User: A phenylalanine on a helix of the putative calmodulin from Entamoeba lies amid the charged side chains of the site my antibody Fv is meant to cover. What does this site want from a binder?

Target: MSLENEISQLVEAFYNFDKDQDGFITIDELKSILMDQGMCISNEEADEAVKEANPDADGYIDYKAFARFLVEACRE

Starting design: VH: QVQLVQSGAEVKKPGASVKVSCKASGYTFTDHFIHWVRQAPGQGLEWMGYISPEFNDRKYNEKFRGKATMTSDTSASTAYMELSSLRSDDTAVYYCARRDWESASRFYWGQGTTVTVSS VL: DIVMTQSPSTLSASVGDRVTITCKASQDISDELAWYQQKPGKAPKLLISDASTLQSGVPSRFSGSGSGTEFTLTISSLQPDDFATYFCQQPKYGPLTFGQGTKLEIK

Folding the sequences together gives this model.
Amino acid sequence: MSLENEISQLVEAFYNFDKDQDGFITIDELKSILMDQGMCISNEEADEAVKEANPDADGYIDYKAFARFLVEACRE
Amino acid sequence: QVQLVQSGAEVKKPGASVKVSCKASGYTFTDHFIHWVRQAPGQGLEWMGYISPEFNDRKYNEKFRGKATMTSDTSASTAYMELSSLRSDDTAVYYCARRDWESASRFYWGQGTTVTVSS
Amino acid sequence: DIVMTQSPSTLSASVGDRVTITCKASQDISDELAWYQQKPGKAPKLLISDASTLQSGVPSRFSGSGSGTEFTLTISSLQPDDFATYFCQQPKYGPLTFGQGTKLEIK
């Protein structure tokens, strides 16, 4: 599977979770999706991943931008 | 067309430092990681780390932590790797590389920068 | 770290020979394996991605196969331009790791 497909699948998972369809999810929502997708096996791994998410003042994360980061970072 | 063009060969004395550049073109620079890989003479390839220009995130192979410092300049679409306190065993060709999102096993490679450390 | 083990380390062959180089990964990497050709003083040239996908401009005498932990690169009829070092690479799990290389020499 291409990384472009992996990015699209992750973005689709974020979209399905994002009821408002505004392209943002909270830190807690992001951690839940990461655990469900098997990208993180512990809360510590999820916490480490979200540090790179660079959330805004309200705790929202631009999940489209972050999906690109995750797909490469999780392979390292 | 994706291109990574690296700075020219360097000859340095032990104890000096060197900064290798990798100028990217043909894509949105901030969208992709830049990886650094070295090849000592007669040896195989060895991953040194990456930088994510979008998130300014860095990860180093522990072997090179403290030796290598990776930075980027998004306005110049250029990644840099600085090697400090050079020793003769830092003599190698240093490559930058970018992963292809259409194929996870494919990378685009810079042409390499030879760094020679000698008295 | 995933260890990539190539065999043989050196291979002597004649023009026209069929040669096979193997790469073994220390754990399952599915089909995420690349084969590179490298000549002295040059950057690696990608030949095969995803274990078996031939890259554009690479002669059809090159082929790759395998999945999981065992992979092969085959040159069906060796040409003079094919004498080089070949190595495999896995990019599935960090850190990126490479085989030690196989030097293909004229017999």

Reply: We can compare each variant with the working design, the best so far. All structures and outcomes here come from computation, not experiment. Numbering is sequential along each chain, and residues without a heavy-chain or light-chain label, like that phenylalanine, Phe69, are the target's.

User: Heavy-chain Asp31 and Glu54 both form salt bridges with Arg68. True or false: heavy-chain Asp31Asn + Glu54Arg weakens binding.

Reply: True, it is predicted to weaken. No reliable bound structure emerges, but removing both acids and setting a positive charge near Arg68 probably turns attraction into repulsion.

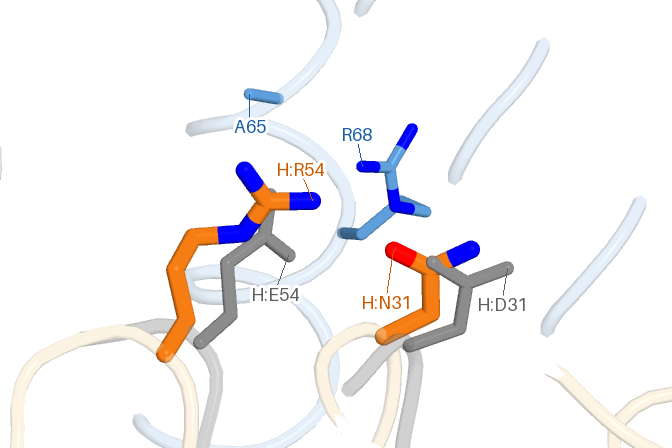
Heavy-chain Asp31Asn + Glu54Arg laid onto the earlier pose near Ala65 and Arg68, with old side chains gray, new ones orange and target residues blue. Each close-up shows one of several predicted models, with close polar atoms joined by dashes; a bond that most other predictions lack is treated as absent in the text.

User: Heavy-chain Phe55 rests against Ala65, Phe66 and Phe69, while light-chain Pro91 grazes Arg75. Would ordering heavy-chain Phe55Met + light-chain Pro91Trp give me a better binder?

Reply: No, a much worse one is predicted, with no dependable placement. Lost aromatic packing or crowding by the tryptophan could be responsible.

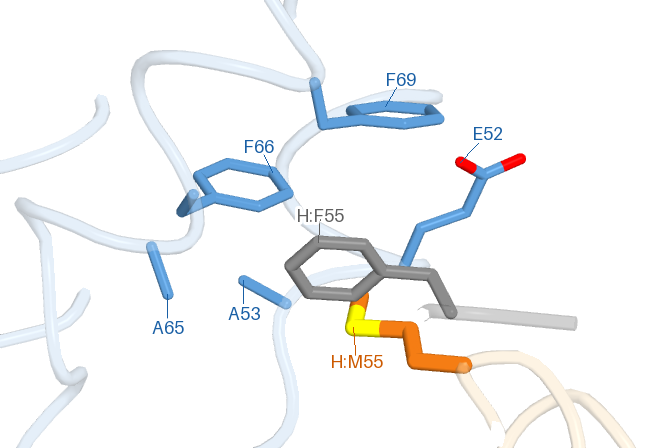
Heavy-chain Phe55Met beside Glu52, Ala53, Ala65, Phe66 and Phe69.

User: Heavy-chain Trp101 contacts Leu3, Glu4, Ile7 and Arg68, with backbone hydrogen bonds to Leu3 and Glu4. Is it true that heavy-chain Trp101Asp would leave binding unaffected?

Reply: No, predicted binding drops sharply. The arrangement becomes uncertain, but a small acid probably suits neither nonpolar Leu3 nor negative Glu4.

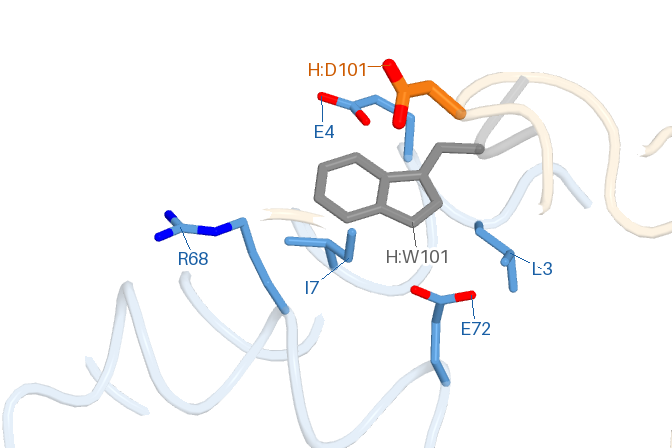
Heavy-chain Trp101Asp on the earlier pose, with Leu3, Glu4, Ile7, Arg68 and Glu72.

User: Heavy-chain Asp57 touches Phe69 and the similarly charged Glu52. Describe the binding consequence of heavy-chain Asp57Arg + Trp101Leu.

Reply: Improvement, as modelled, so both enter the working design. The new arginine lies against Phe69, while the leucine keeps the backbone bonds and touches Leu3, Glu4 and Glu72. Light-chain Asp50 and Pro91 gain hydrogen bonds to Met1 and Arg75 respectively, though heavy-chain Glu54 loses its salt bridge. Relieving repulsion near Glu52 may help, but neither substitution is tested alone.

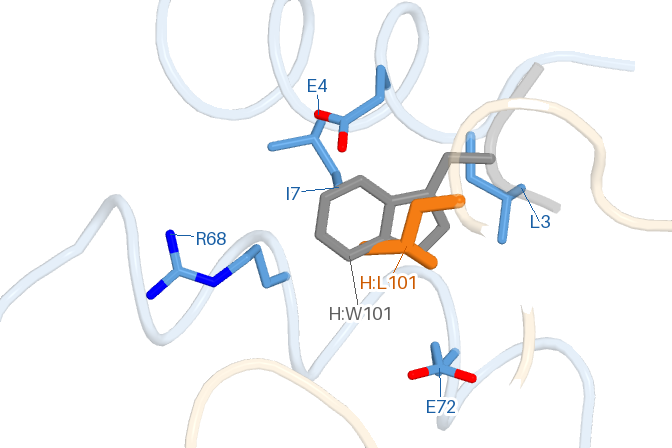
Heavy-chain Trp101Leu among Leu3, Glu4, Ile7, Arg68 and Glu72.

User: Light-chain Gly94 hydrogen-bonds to Arg75, backbone to backbone. True or false: light-chain Gly94Thr weakens binding.

Reply: False, predicted binding strengthens, and the substitution is carried forward. Threonine keeps that bond and also offers its hydroxyl to the Arg75 backbone, plausibly steadying the target's tail. Heavy-chain His35 gains a hydrogen bond to Glu72, light-chain Lys92 one to Arg75, and heavy-chain Lys59 a salt bridge with Glu76. Some packing against Glu76 goes, as does heavy-chain Phe33's bond to Glu72.

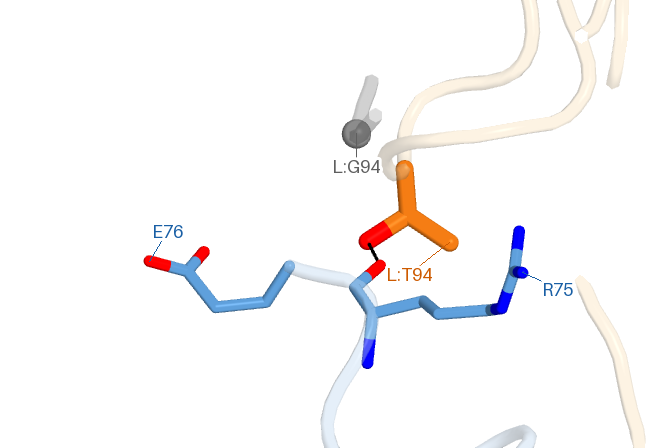
Light-chain Gly94Thr beside Arg75 and Glu76.

User: Light-chain Tyr93 leans on Glu76. Would ordering light-chain Tyr93Asp give me a better binder?

Reply: No, a worse one is expected. The aspartate still touches Glu76, so two negative charges meet, probably unfavorably.

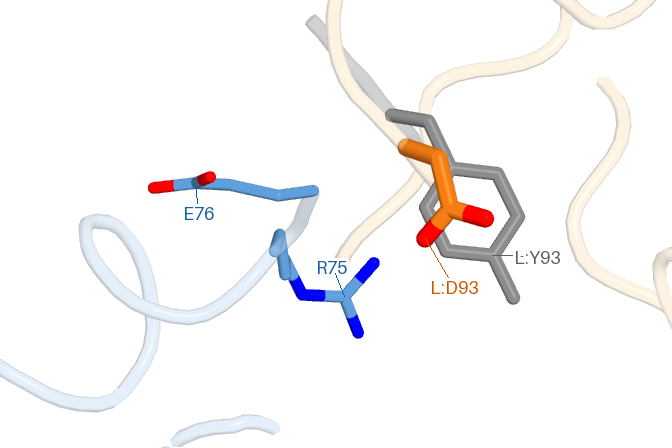
Light-chain Tyr93Asp beside Arg75 and Glu76.

User: Heavy-chain Arg99 forms a salt bridge with Glu72 but sits near positive Arg75, whose backbone light-chain Thr94 holds. Would heavy-chain Arg99Met + light-chain Thr94Tyr leave binding unaffected?

Reply: No, computed binding drops. The methionine contacts Leu3 and Glu72. The tyrosine touches Ala73 and Arg75 and bonds to the Glu72 backbone. These contacts may not repay the loss of the salt bridge and the threonine's hydroxyl bond.

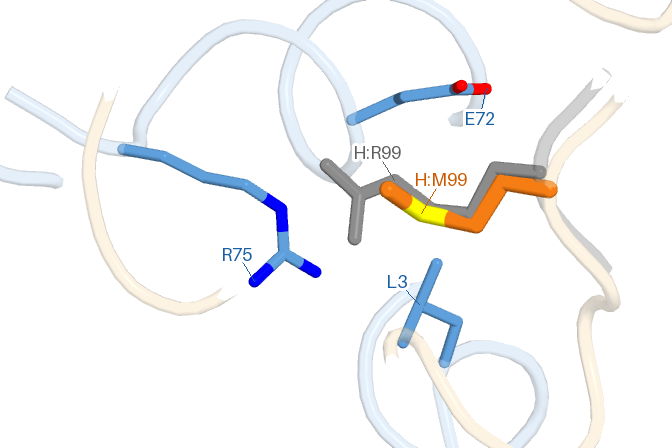
Heavy-chain Arg99Met with Leu3, Glu72 and Arg75.

User: Light-chain Pro91 bonds to Arg75 through its backbone, and light-chain Tyr93 meets Glu76. What follows from light-chain Pro91Arg + Tyr93Trp?

Reply: Decline, and the predicted loss is large. With no trustworthy complex, I can only suggest repulsion from Arg75 or crowding by the bigger side chains.

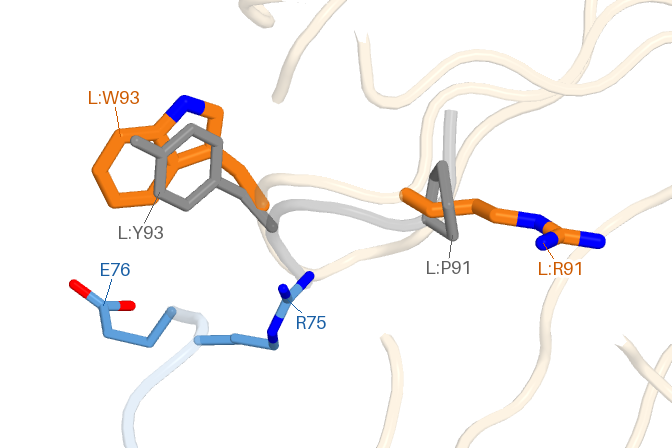
Light-chain Pro91Arg + Tyr93Trp on the earlier pose, near Arg75 and Glu76.

User: In the working design, heavy-chain Asp31 pairs with Arg68, while heavy-chain Arg57 now pairs with Glu52 and touches Phe69. True or false: heavy-chain Asp31Tyr + Arg57Phe weakens binding.

Reply: False, it strengthens in the prediction, and both are kept. Their salt bridges vanish, but the tyrosine lies along Arg68 and the phenylalanine against Phe69. Heavy-chain Glu54 regains its bridge to Arg68, and heavy-chain Phe55 reaches Ala49 while leaving Asn54. Better nonpolar packing may explain the gain, though each substitution's share is unknown.

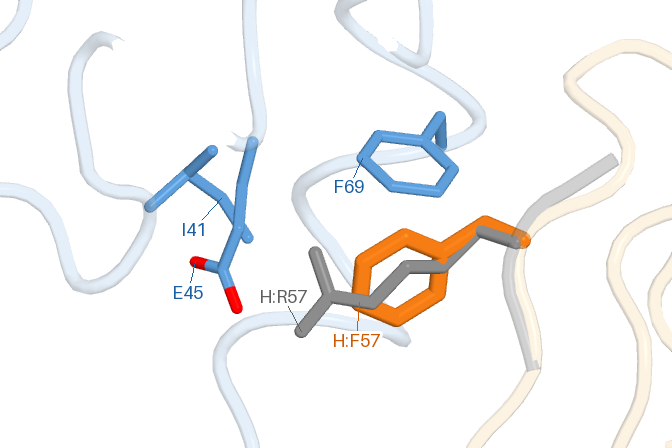
Heavy-chain Arg57Phe, with the old binder laid onto the new pose, near Ile41, Glu45 and Phe69.

User: Heavy-chain Tyr31 touches Arg68, and heavy-chain Phe33 covers Phe69, Glu72 and Ala73. Would ordering heavy-chain Tyr31Gln + Phe33Met give me a better binder?

Reply: No, an equivalent one is predicted, so the working design stands. Both replacements keep the same partners, suggesting that neither position requires a ring.

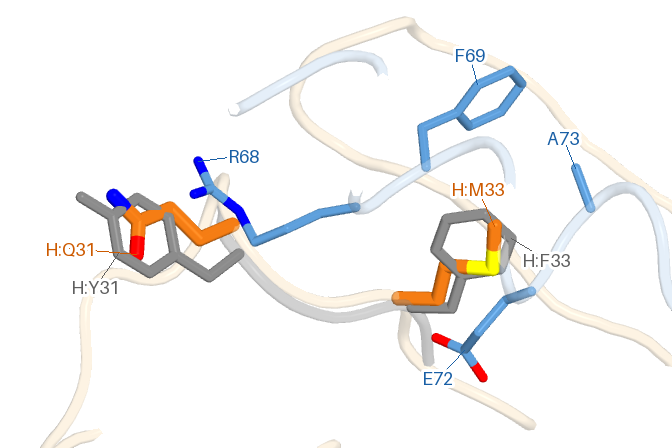
Heavy-chain Tyr31Gln + Phe33Met with Arg68, Phe69, Glu72 and Ala73.

User: Light-chain Pro91 still holds Arg75 through its backbone. Is it true that light-chain Pro91Tyr would leave binding unaffected?

Reply: No, modelled binding falls steeply, and no convincing complex forms. This single substitution suggests there is little room here, which fits the earlier tryptophan and arginine variants.

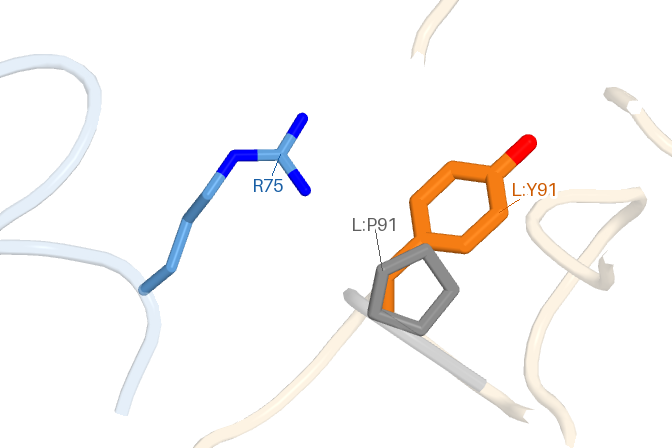
Light-chain Pro91Tyr on the earlier pose, near Arg75.

User: Heavy-chain Phe55 nestles among Ala49, Ala53, Ile61, Ala65, Phe66 and Phe69, and heavy-chain Leu101 against Leu3 and Glu4. Give me a verdict on heavy-chain Phe55His + Leu101Gly.

Reply: Decline, predicted to be severe, with the geometry unresolved. Histidine brings polarity into a greasy pocket and glycine removes a packing side chain, so either could be at fault.

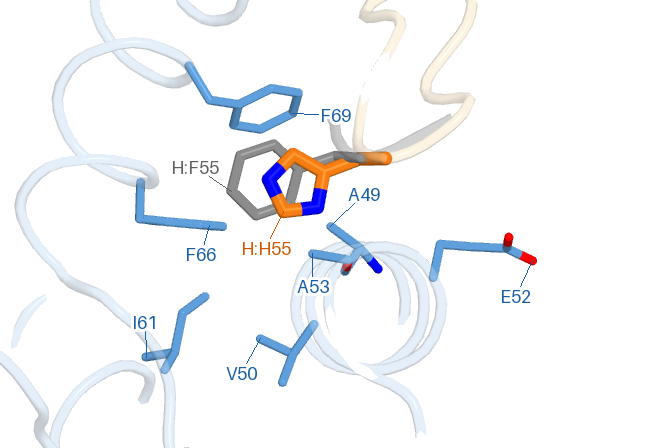
Heavy-chain Phe55His on the earlier pose, among Ala49, Val50, Glu52, Ala53, Ile61, Phe66 and Phe69.

User: Heavy-chain Tyr31 contacts Arg68, and heavy-chain Ser52 contacts Phe69. True or false: heavy-chain Tyr31Asp + Ser52Val weakens binding.

Reply: True, weaker binding is expected. The aspartate recovers its salt bridge with Arg68, but heavy-chain Glu54 loses its own, and the valine still touches Phe69. The acids may compete for Arg68, or the branched valine may shift its loop.

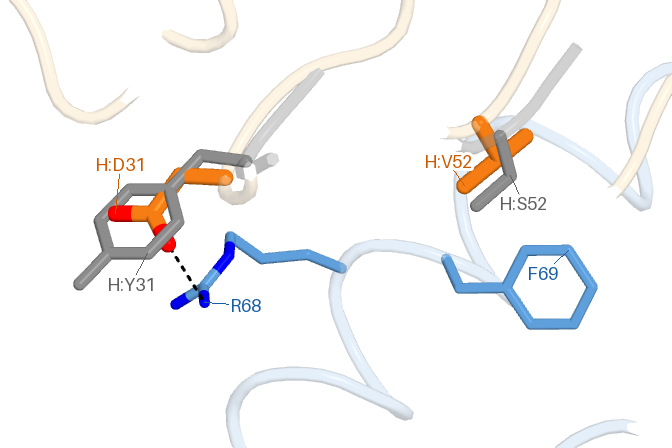
Heavy-chain Tyr31Asp + Ser52Val beside Arg68 and Phe69.

User: Given light-chain Pro91's backbone bond to Arg75, would ordering light-chain Pro91Ala give me a better binder?

Reply: No, an equivalent one by prediction, so proline stays. Alanine preserves the bond, suggesting that small size matters more than the proline ring.

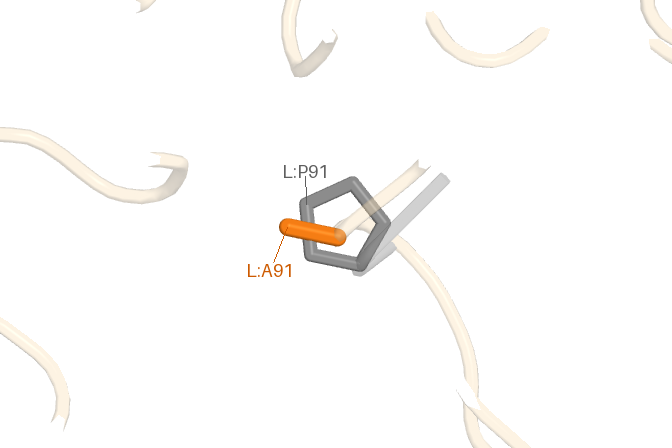
Light-chain Pro91Ala, with no target residue near enough to draw.

User: Heavy-chain Lys59 forms a salt bridge with Glu76. Is it true that heavy-chain Lys59His would leave binding unaffected?

Reply: No, a large drop is computed. The new contacts are uncertain, but histidine, shorter and mostly neutral, probably cannot sustain that bridge.

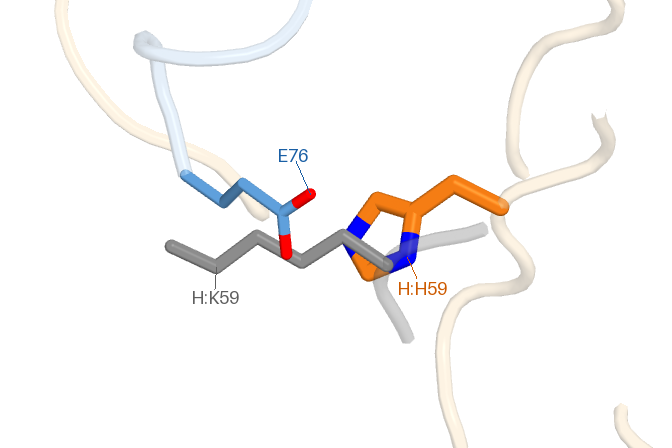
Heavy-chain Lys59His beside Glu76.

User: Heavy-chain Tyr31 rests on Arg68, and heavy-chain Phe57 on Phe69. Describe the binding consequence of heavy-chain Tyr31His + Phe57Ile.

Reply: None, or nearly so in the prediction, and this trial leaves the working design unchanged. The histidine touches and hydrogen-bonds to Arg68, the isoleucine meets Ala49 and Phe69, and heavy-chain Glu54 reaches Ala65. Aliphatic packing may serve about as well as aromatic here.

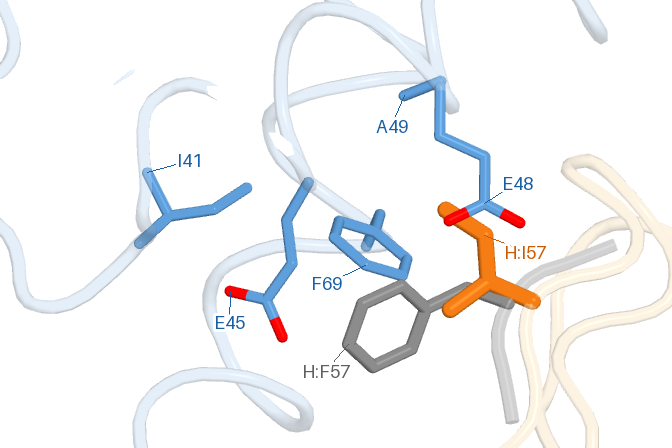
Heavy-chain Phe57Ile with Ile41, Glu45, Glu48, Ala49 and Phe69.

User: Which design ranks best overall?

Reply: The one carrying heavy-chain Asp31Tyr + Asp57Phe + Trp101Leu and light-chain Gly94Thr. Its predicted binding is far better than the starting design's, with moderate confidence in the modelled interface.

Its sequence: VH: QVQLVQSGAEVKKPGASVKVSCKASGYTFTYHFIHWVRQAPGQGLEWMGYISPEFNFRKYNEKFRGKATMTSDTSASTAYMELSSLRSDDTAVYYCARRDLESASRFYWGQGTTVTVSS VL: DIVMTQSPSTLSASVGDRVTITCKASQDISDELAWYQQKPGKAPKLLISDASTLQSGVPSRFSGSGSGTEFTLTISSLQPDDFATYFCQQPKYTPLTFGQGTKLEIK

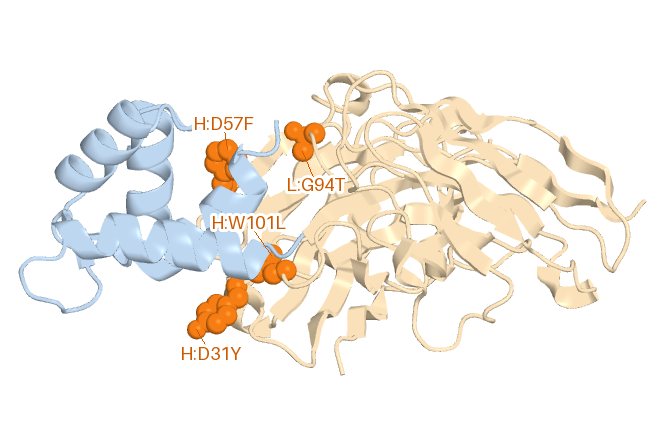
The final complex, with the target pale blue, the binder pale orange and side chains that differ from the start as orange spheres.

User: So what does this target want?

Reply: The predictions favor a nonpolar center around Phe69, with heavy-chain Phe55 in the pocket and phenylalanine or isoleucine at heavy-chain 57. Around it, they favor complementary charges: heavy-chain Lys59 for Glu76 and, less directly tested, heavy-chain Glu54 for Arg68 and heavy-chain Arg99 for Glu72. At the target's ends, they favor a nonpolar residue such as leucine at heavy-chain 101 against Leu3, and light-chain Thr94 bonding to the Arg75 backbone. Heavy-chain 31 accepts tyrosine, glutamine or histidine in the combinations tried, and heavy-chain 33 accepts methionine.

They disfavor bulk at light-chain 91, acids at heavy-chain 101 or light-chain 93, and histidine at heavy-chain 59. Replacing heavy-chain Phe55 also looks risky, although that evidence comes only from paired substitutions.